Designing a minibinder for an acidobacterial DUF4255 protein

The target was a DUF4255 domain-containing protein from Acidobacteriota, and the sequence used may represent a single domain of it.

Target sequence: MIQKYQATFAKPLIDQLIAIIQRDQQAALGIVNATRPAGRPLGPFAAFLKEATPIQNWPALVLVAQQVDFDAVSDIDLRSETLSFYCAMALVGTDPEWLAEDAMDTLRVVDLVLASAPLEDFYAPLPISHTTVPGGMTSGLDPAVSRILDLRIIRHNLGALVQRRGGALARGPQIEFAVSLEER

The site combined β-strands with neighboring loops and offered a mixture of nonpolar, polar and charged side chains. The binder was a 65-residue helical miniprotein.

Starting binder: MDFDEEIEEFLEEVKKAVEKSKNPKLKSFGQEIIFLLLSSIGDITEESFKRLRKRFRELEREVKR

All structures were computed, and the effect of each edit was inferred from how a prediction rated the interface, with nothing measured. Each design was made by editing the running best and was then compared with it. The starting binder, the first running best, had no reliable placement on the target, so its residues had no assignable contacts.

Design 1. Isoleucine 41, in a binder loop, and leucine 52, in the third helix, were both changed to phenylalanine. Neither had a known partner. Predicted binding stayed about the same, and the edits were dropped. Even with the larger aromatic side chains, the binder found no convincing position.

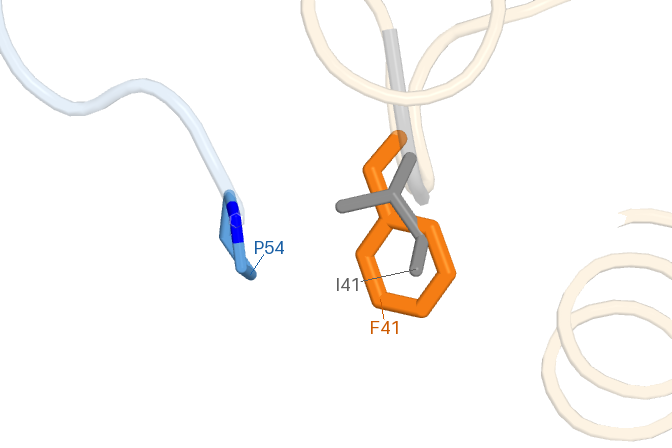
Isoleucine 41 to phenylalanine beside target Pro54, with the old side chain gray, the new one orange and target residues blue, as in all the close-ups. Here and below, any dashes link polar atoms that lie close in one sampled model; only those that persist from model to model count as bonds in the text.

Design 2. The edits were aspartate 43 to leucine, in the same loop, and serine 48 to asparagine, in the third helix, both at positions without established contacts. The pair was predicted to diminish binding and was discarded. The placement remained uncertain, so no contact could explain the loss.

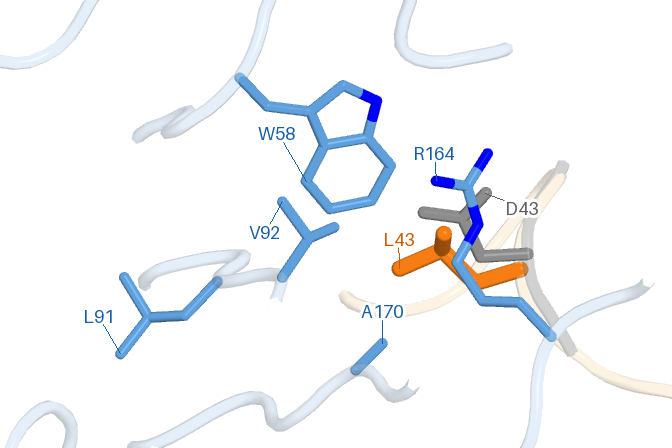
Aspartate 43 to leucine, with the old binder laid onto the new pose, near target Trp58, Leu91, Val92, Arg164 and Ala170.

Design 3. Aspartate 43 to glycine was combined with arginine 51 to methionine in the third helix, again with no earlier contacts to compare. Little changed in predicted binding, and neither edit was kept. A pose did emerge, in which Gly43 made a backbone-to-backbone hydrogen bond with the target's Arg165 and Met51 grazed its Leu161. The loop could evidently reach the target through its main chain.

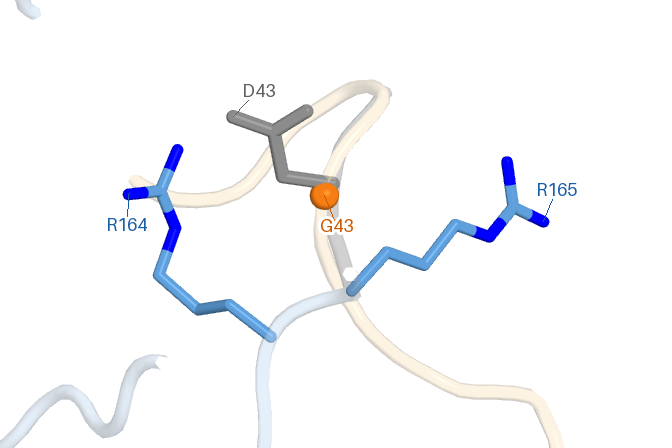
Aspartate 43 to glycine near target Arg164 and Arg165.

Design 4. Two residues of the second helix, neither with a defined partner, were edited: lysine 27 to arginine and glutamate 32 to glutamine. The result was predicted to bind much like the starting binder, which remained the running best. Arg27 hydrogen-bonded to the target's Gln66, while Gln32 lay against its Gly159 and Ala160 and bonded to the Ala160 backbone. These plausible polar contacts brought no net advantage.

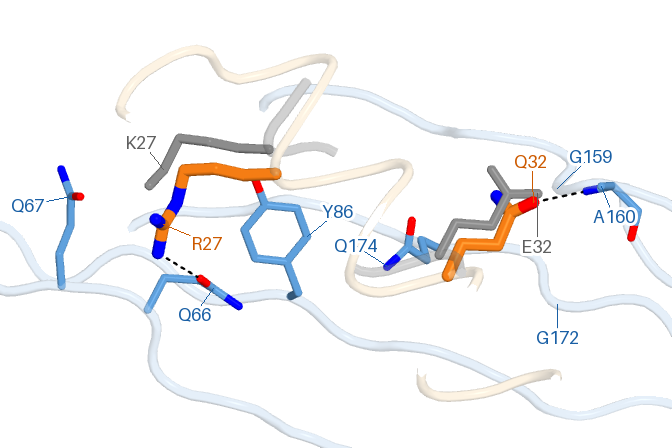
Glutamate 32 to glutamine and lysine 27 to arginine, with target Gln66, Tyr86, Gly159, Ala160 and Gln174.

Design 5. Serine 28 to tryptophan, in the second helix, accompanied serine 48 to asparagine. Neither serine had known contacts. These edits were predicted to diminish binding and were set aside. No trustworthy pose resulted. Asn48 had now appeared in two losing designs, which cast suspicion on it, although it was never tested alone.

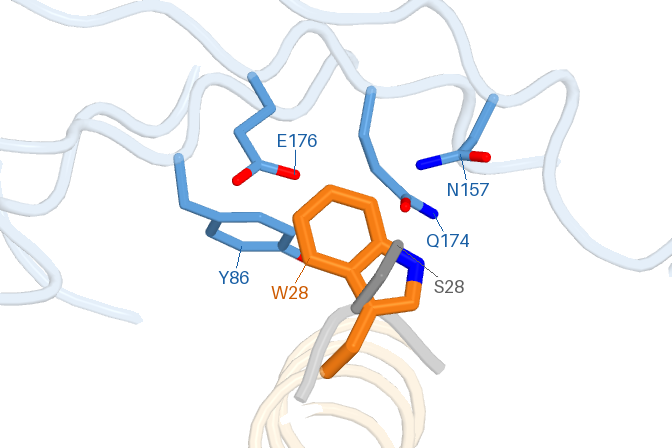
Serine 28 to tryptophan near target Tyr86, Asn157, Gln174 and Glu176.

Design 6. Leucine 38 to phenylalanine, in the second helix, was paired with threonine 45 to isoleucine, in the following loop; the original contacts were undefined. The prediction showed no appreciable change in binding, and the running best stood. Phe38 rested on the target's Ala52 and Thr53. Ile45 lay along target residues Gln163 to Arg165 and made a main-chain hydrogen bond with Gln163. The contacts did not explain the absence of a gain.

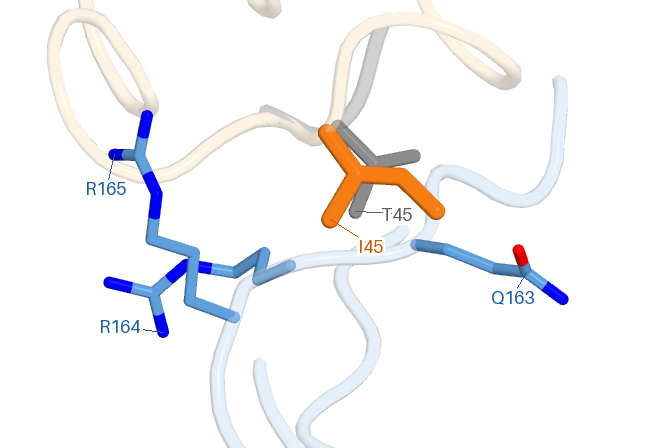
Threonine 45 to isoleucine beside target Gln163, Arg164 and Arg165.

Design 7. Neighbors in the second helix, still without assigned partners, were edited: glutamine 31 to asparagine and glutamate 32 to valine. Predicted binding was essentially unaltered, so both were left behind. Asn31 touched the target's Tyr86 and hydrogen-bonded through its backbone to Gln174, and Val32 met the target's Gly159 and Gln174. Shorter side chains fitted here without apparent benefit.

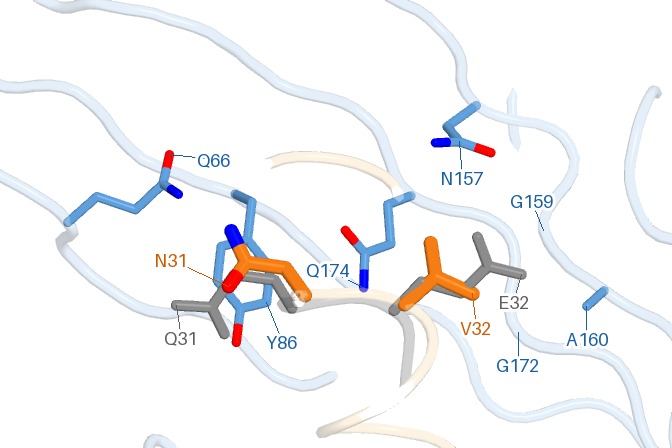
Glutamate 32 to valine and glutamine 31 to asparagine, with target Tyr86, Asn157, Gly159 and Gln174.

Design 8. Glutamate 32 to glutamine returned, this time with threonine 45 to glutamate, on the still unplaced starting binder. Together they were predicted to boost binding, and this design became the running best. Gln32 again contacted the target's Gly159 and Ala160, bonding to the Ala160 backbone. Glu45 leaned on the target's Gln163 and paired with it backbone to backbone. Design 4 had shown the same Gln32 contacts without a gain, and Ile45 had made the same backbone bond, so neither sufficed as an explanation. The combination may have steadied the helix and loop together.

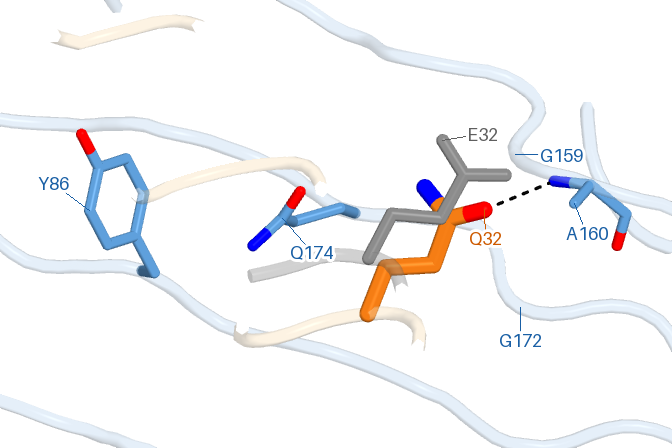
Glutamate 32 to glutamine near target Tyr86, Gly159, Ala160, Gly172 and Gln174.

Design 9. The edits were serine 40 to aspartate, at the end of the second helix, and leucine 52 to methionine. Ser40 had only brushed the target's Arg164 and Ala170, while Leu52 had rested on its Val162. The outcome was a predicted drop in binding, and the edits were rejected. The binder lost its defined pose. Despite the nearby arginine, a carboxylate may have been costly to shield from water at position 40, though Met52 could also have been responsible.

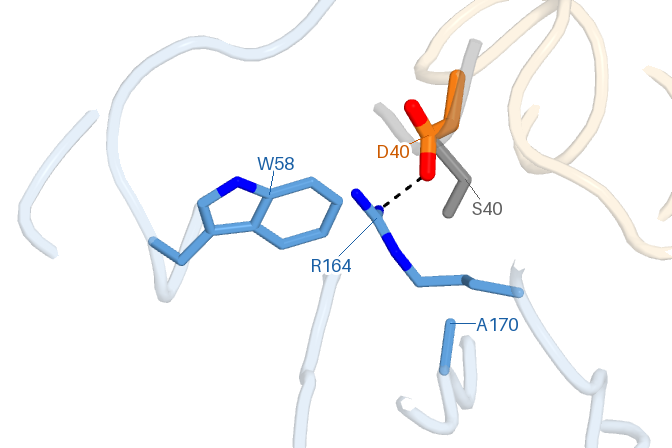
Serine 40 to aspartate near target Trp58, Arg164 and Ala170.

Design 10. Serine 39 to alanine was combined with serine 40 to phenylalanine. Ser39 had lain against the target's Ile55, and Ser40 at the fringe of its Arg164 and Ala170. This pair was predicted to boost binding greatly and was carried into a new running best. Ala39 kept the Ile55 contact and added a main-chain hydrogen bond to it. Phe40 nestled among the target's Trp58, Ala90, Val92, Arg164 and Ala170. The ring probably filled a largely nonpolar hollow that serine had left vacant, although the two edits were not separated.

Contacts also shifted along the helix. Binder Ser28 exchanged the target's Tyr86 and Gln174 for a hydrogen bond to Asn157, binder Gln31 left Gln66 and bonded through its backbone to Gln174, and binder Phe35 reached Gly172.

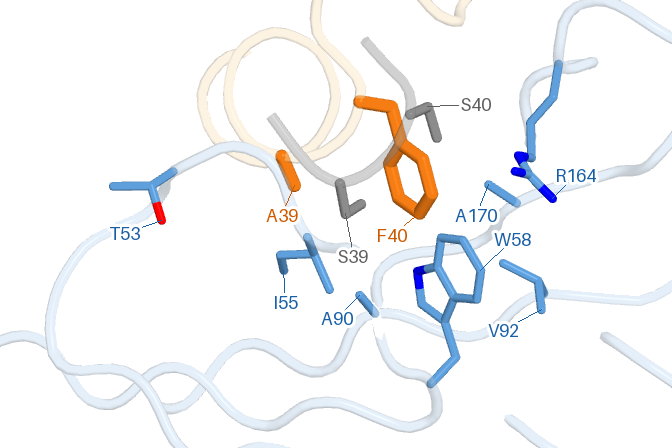
Serine 40 to phenylalanine and serine 39 to alanine, with target Ile55, Trp58, Ala90, Val92, Arg164 and Ala170.

Design 11. Leucine 38, which rested on the target's Ala52, became alanine, and glycine 42, a loop residue just touching its Arg165, became histidine. The edits were predicted to diminish binding and were not retained. Ala38 still reached Ala52, and His42 made a backbone hydrogen bond to Arg165, so the contacts offered no clear cause. Alanine may have buried less surface, or the loop may have depended on the conformational freedom of glycine.

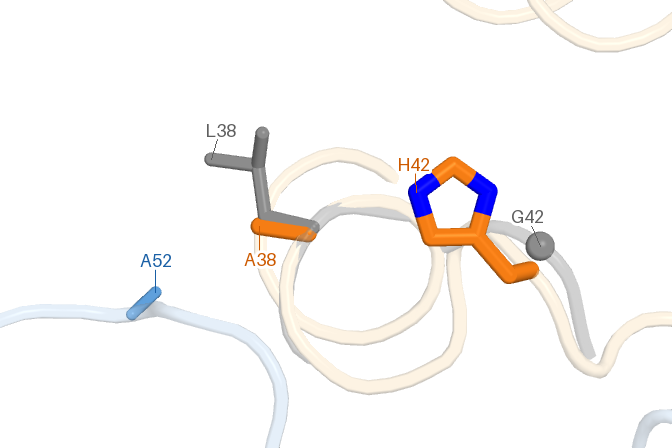
Leucine 38 to alanine and glycine 42 to histidine, with target Ala52.

Design 12. In the second helix, serine 28 to glutamate was joined by leucine 36 to isoleucine. Ser28 had hydrogen-bonded to the target's Asn157, and Leu36 had sat against its Ala160, Val162 and Arg171. A boost in binding was predicted, making this the running best. Glu28 preserved the bond to Asn157, and binder Gln32 now bonded to that residue too. Ile36 kept the leucine's partners and added the target's Ala170. A closer fit of the branched side chain, a fuller polar network, or both could have accounted for the gain.

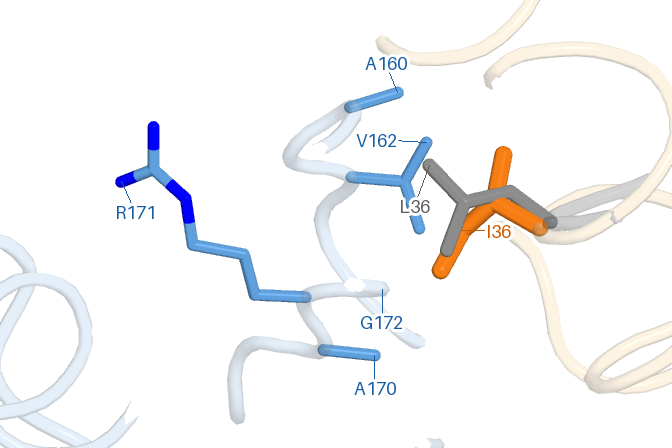
Leucine 36 to isoleucine among target Ala160, Val162, Ala170, Arg171 and Gly172.

Design 13. The edits were glutamate 45 to methionine and serine 48 to aspartate. Both original residues had touched the target's Gln163 and hydrogen-bonded to its backbone, Glu45 through its own main chain. The change was predicted to diminish binding sharply and was abandoned. No reliable pose survived. Aspartate lacks serine's hydroxyl donor and may have disrupted this attachment, consistent with the earlier losses involving Asn48, but a contribution from Met45 could not be excluded.

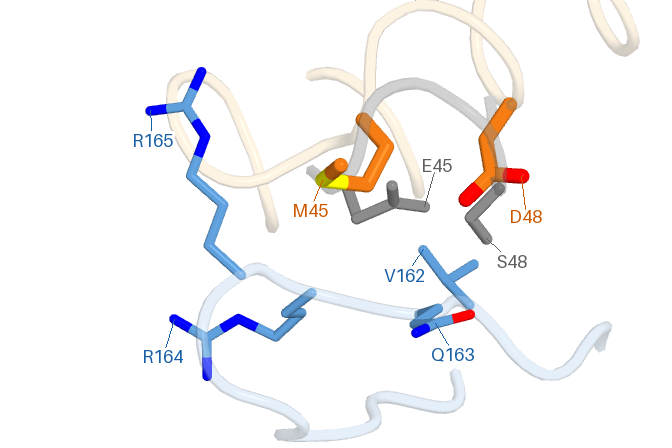
Glutamate 45 to methionine and serine 48 to aspartate, with target Val162, Gln163, Arg164 and Arg165.

Design 14. Methionine 1 to proline was paired with glutamine 31 to arginine. Met1 had no persistent target contact, and Gln31 had a backbone hydrogen bond to the target's Gln174. Predicted binding held roughly level, leaving the running best in place. Pro1 stayed uninvolved, while Arg31 formed a salt bridge with the target's Glu176. However, binder Glu28 now lay near that same negative charge, and binder Phe35 lost the target's Ala52, which may have offset any benefit.

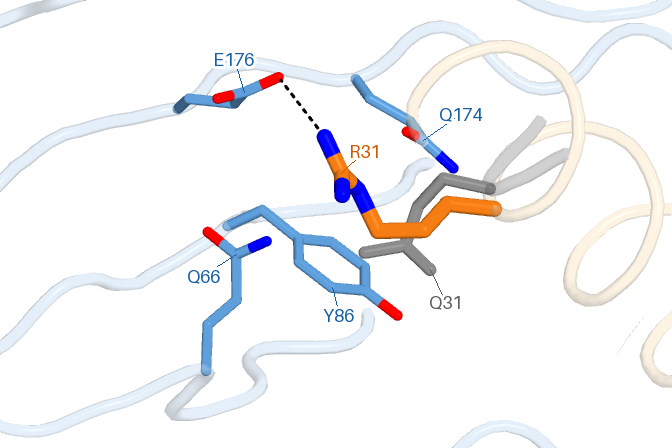
Glutamine 31 to arginine near target Gln66, Tyr86, Gln174 and Glu176.

Design 15. Glutamine 31 to arginine was tried with proline 24 to glutamate in the second helix. Gln31 had made the same backbone bond, and Pro24 had no lasting contact. The design was predicted to bind about as well as the running best and was not adopted. Glu24 found no partner. Arg31 retained the bond to the target's Gln174, touched Tyr86 and bridged to Glu176, but approached the positively charged Arg155. Binder Glu28 gave up Asn157 for a salt bridge with Arg155. On this patch of mixed charge, gains and losses seemed to cancel.

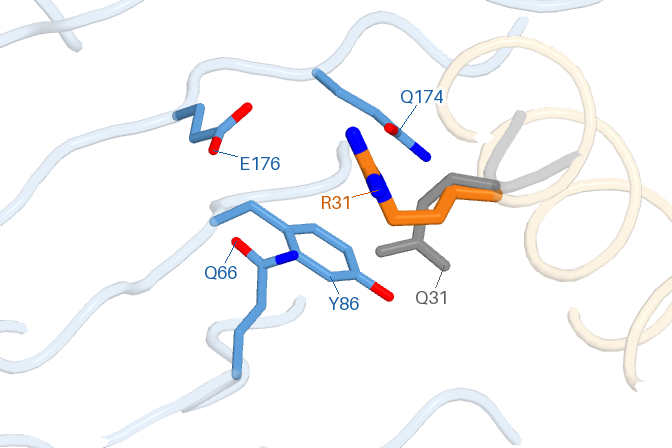
Glutamine 31 to arginine, with target Gln66, Tyr86, Gln174 and Glu176.

Design 16. Proline 24 to glutamate was combined with isoleucine 44 to valine in the loop. Pro24 had no steady partner, while Ile44 had skimmed target residues Val162 to Arg165. No real difference in binding was predicted, and the edits were dropped. Val44 settled against Val162 and Glu24 remained free, suggesting that the loop tolerated either branched side chain.

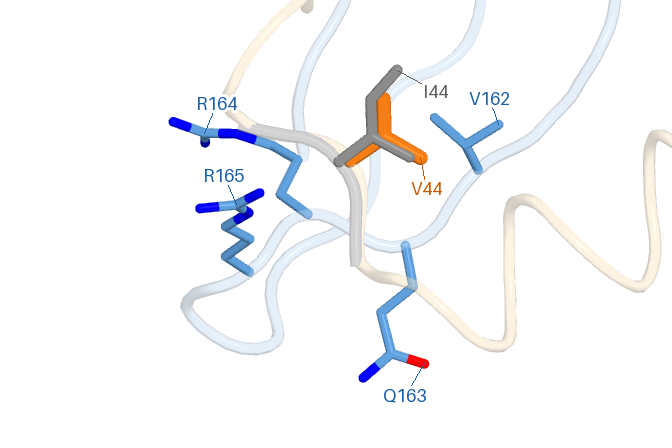
Isoleucine 44 to valine beside target Val162, Gln163, Arg164 and Arg165.

Design 17. The edits were methionine 1 to proline and lysine 27 to arginine, at positions without stable target contacts. They left predicted binding about where it had been and were not kept. Neither new residue engaged the target, which probably explained the lack of effect. The bond from Arg27 to the target's Gln66 in design 4 did not recur.

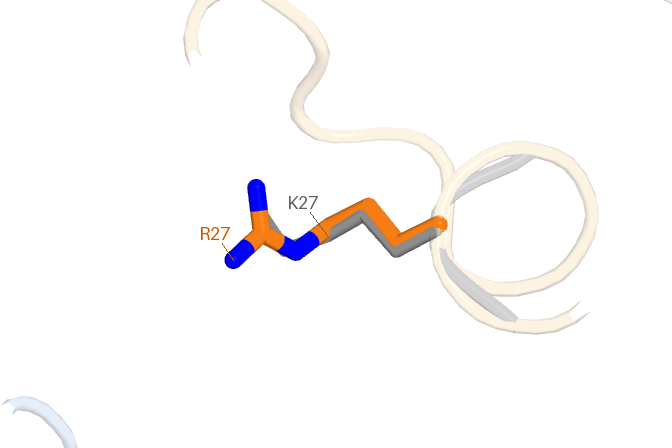
Lysine 27 to arginine, with no target residue close enough to be drawn.

Design 18. Glutamate 28 to arginine was paired with phenylalanine 40 to proline. Glu28 had bonded to the target's Asn157, and Phe40 had occupied the hollow by its Trp58. These edits were predicted to diminish binding severely and were discarded. The binder could no longer be placed with confidence. Proline removed the aromatic ring and may have distorted the helix end, while Arg28 may have been repelled by the target's Arg155. Their shares of the loss were unresolved.

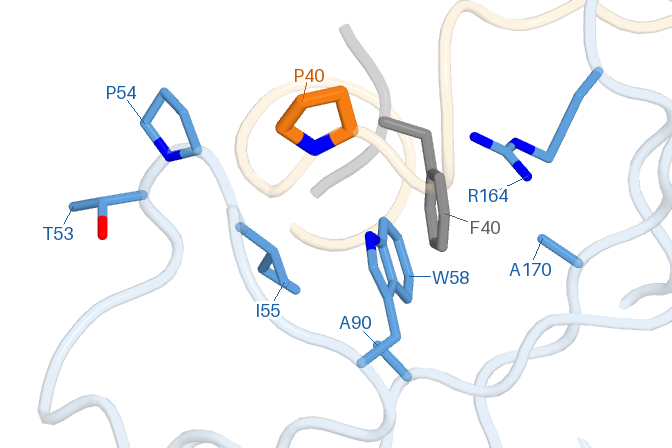
Phenylalanine 40 to proline near target Ile55, Trp58, Ala90, Arg164 and Ala170.

The best overall was design 12, which carried Glu28, Gln32, Ile36, Ala39, Phe40 and Glu45. It was predicted to bind far better than the starting binder, with a confidently modelled interface.

Final binder: MDFDEEIEEFLEEVKKAVEKSKNPKLKEFGQQIIFILLAFIGDIEEESFKRLRKRFRELEREVKR

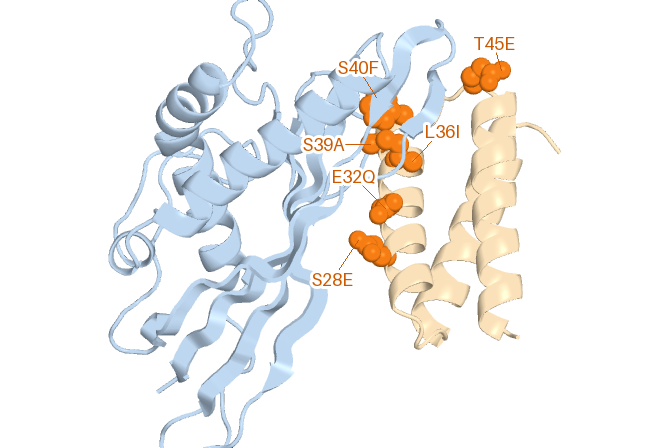
The whole final complex, with the target pale blue, the binder pale orange and the side chains that differ from the start as orange spheres.

The predictions favored a nonpolar face on the binder's second helix, flanked by polar attachments. At its center, Phe40 filled the hollow by the target's Trp58, Ala90 and Val92, and the unedited Phe35 covered target Ala52, Val62, Ala88, Met89, Ala90 and Gly172. Branched Ile36 fitted against target Ala160, Val162, Ala170 and Arg171, small Ala39 sat close to Ile55, and Leu38 and Ile41 met Ala52 and Pro54, respectively.

On one flank, the favored design offered hydrogen-bonding side chains, Glu28 and Gln32, to the target's Asn157. On the other, the binder's loop bonded through its backbone, from Gly42 and Asp43 to target Arg165 and from Glu45 to target Gln163. Asp43 added a salt bridge to target Arg164, and the small hydroxyl side chain of Ser48 suited the Gln163 backbone.

Because edits came in pairs, the warnings were provisional. The predictions disfavored designs with aspartate or proline at binder position 40, asparagine or aspartate at 48, tryptophan or arginine at 28, or alanine at 38 together with histidine at 42. An extra salt bridge from position 31 brought no predicted gain, and the clearest improvement came with filling the nonpolar hollow while the flanking hydrogen bonds remained in reach.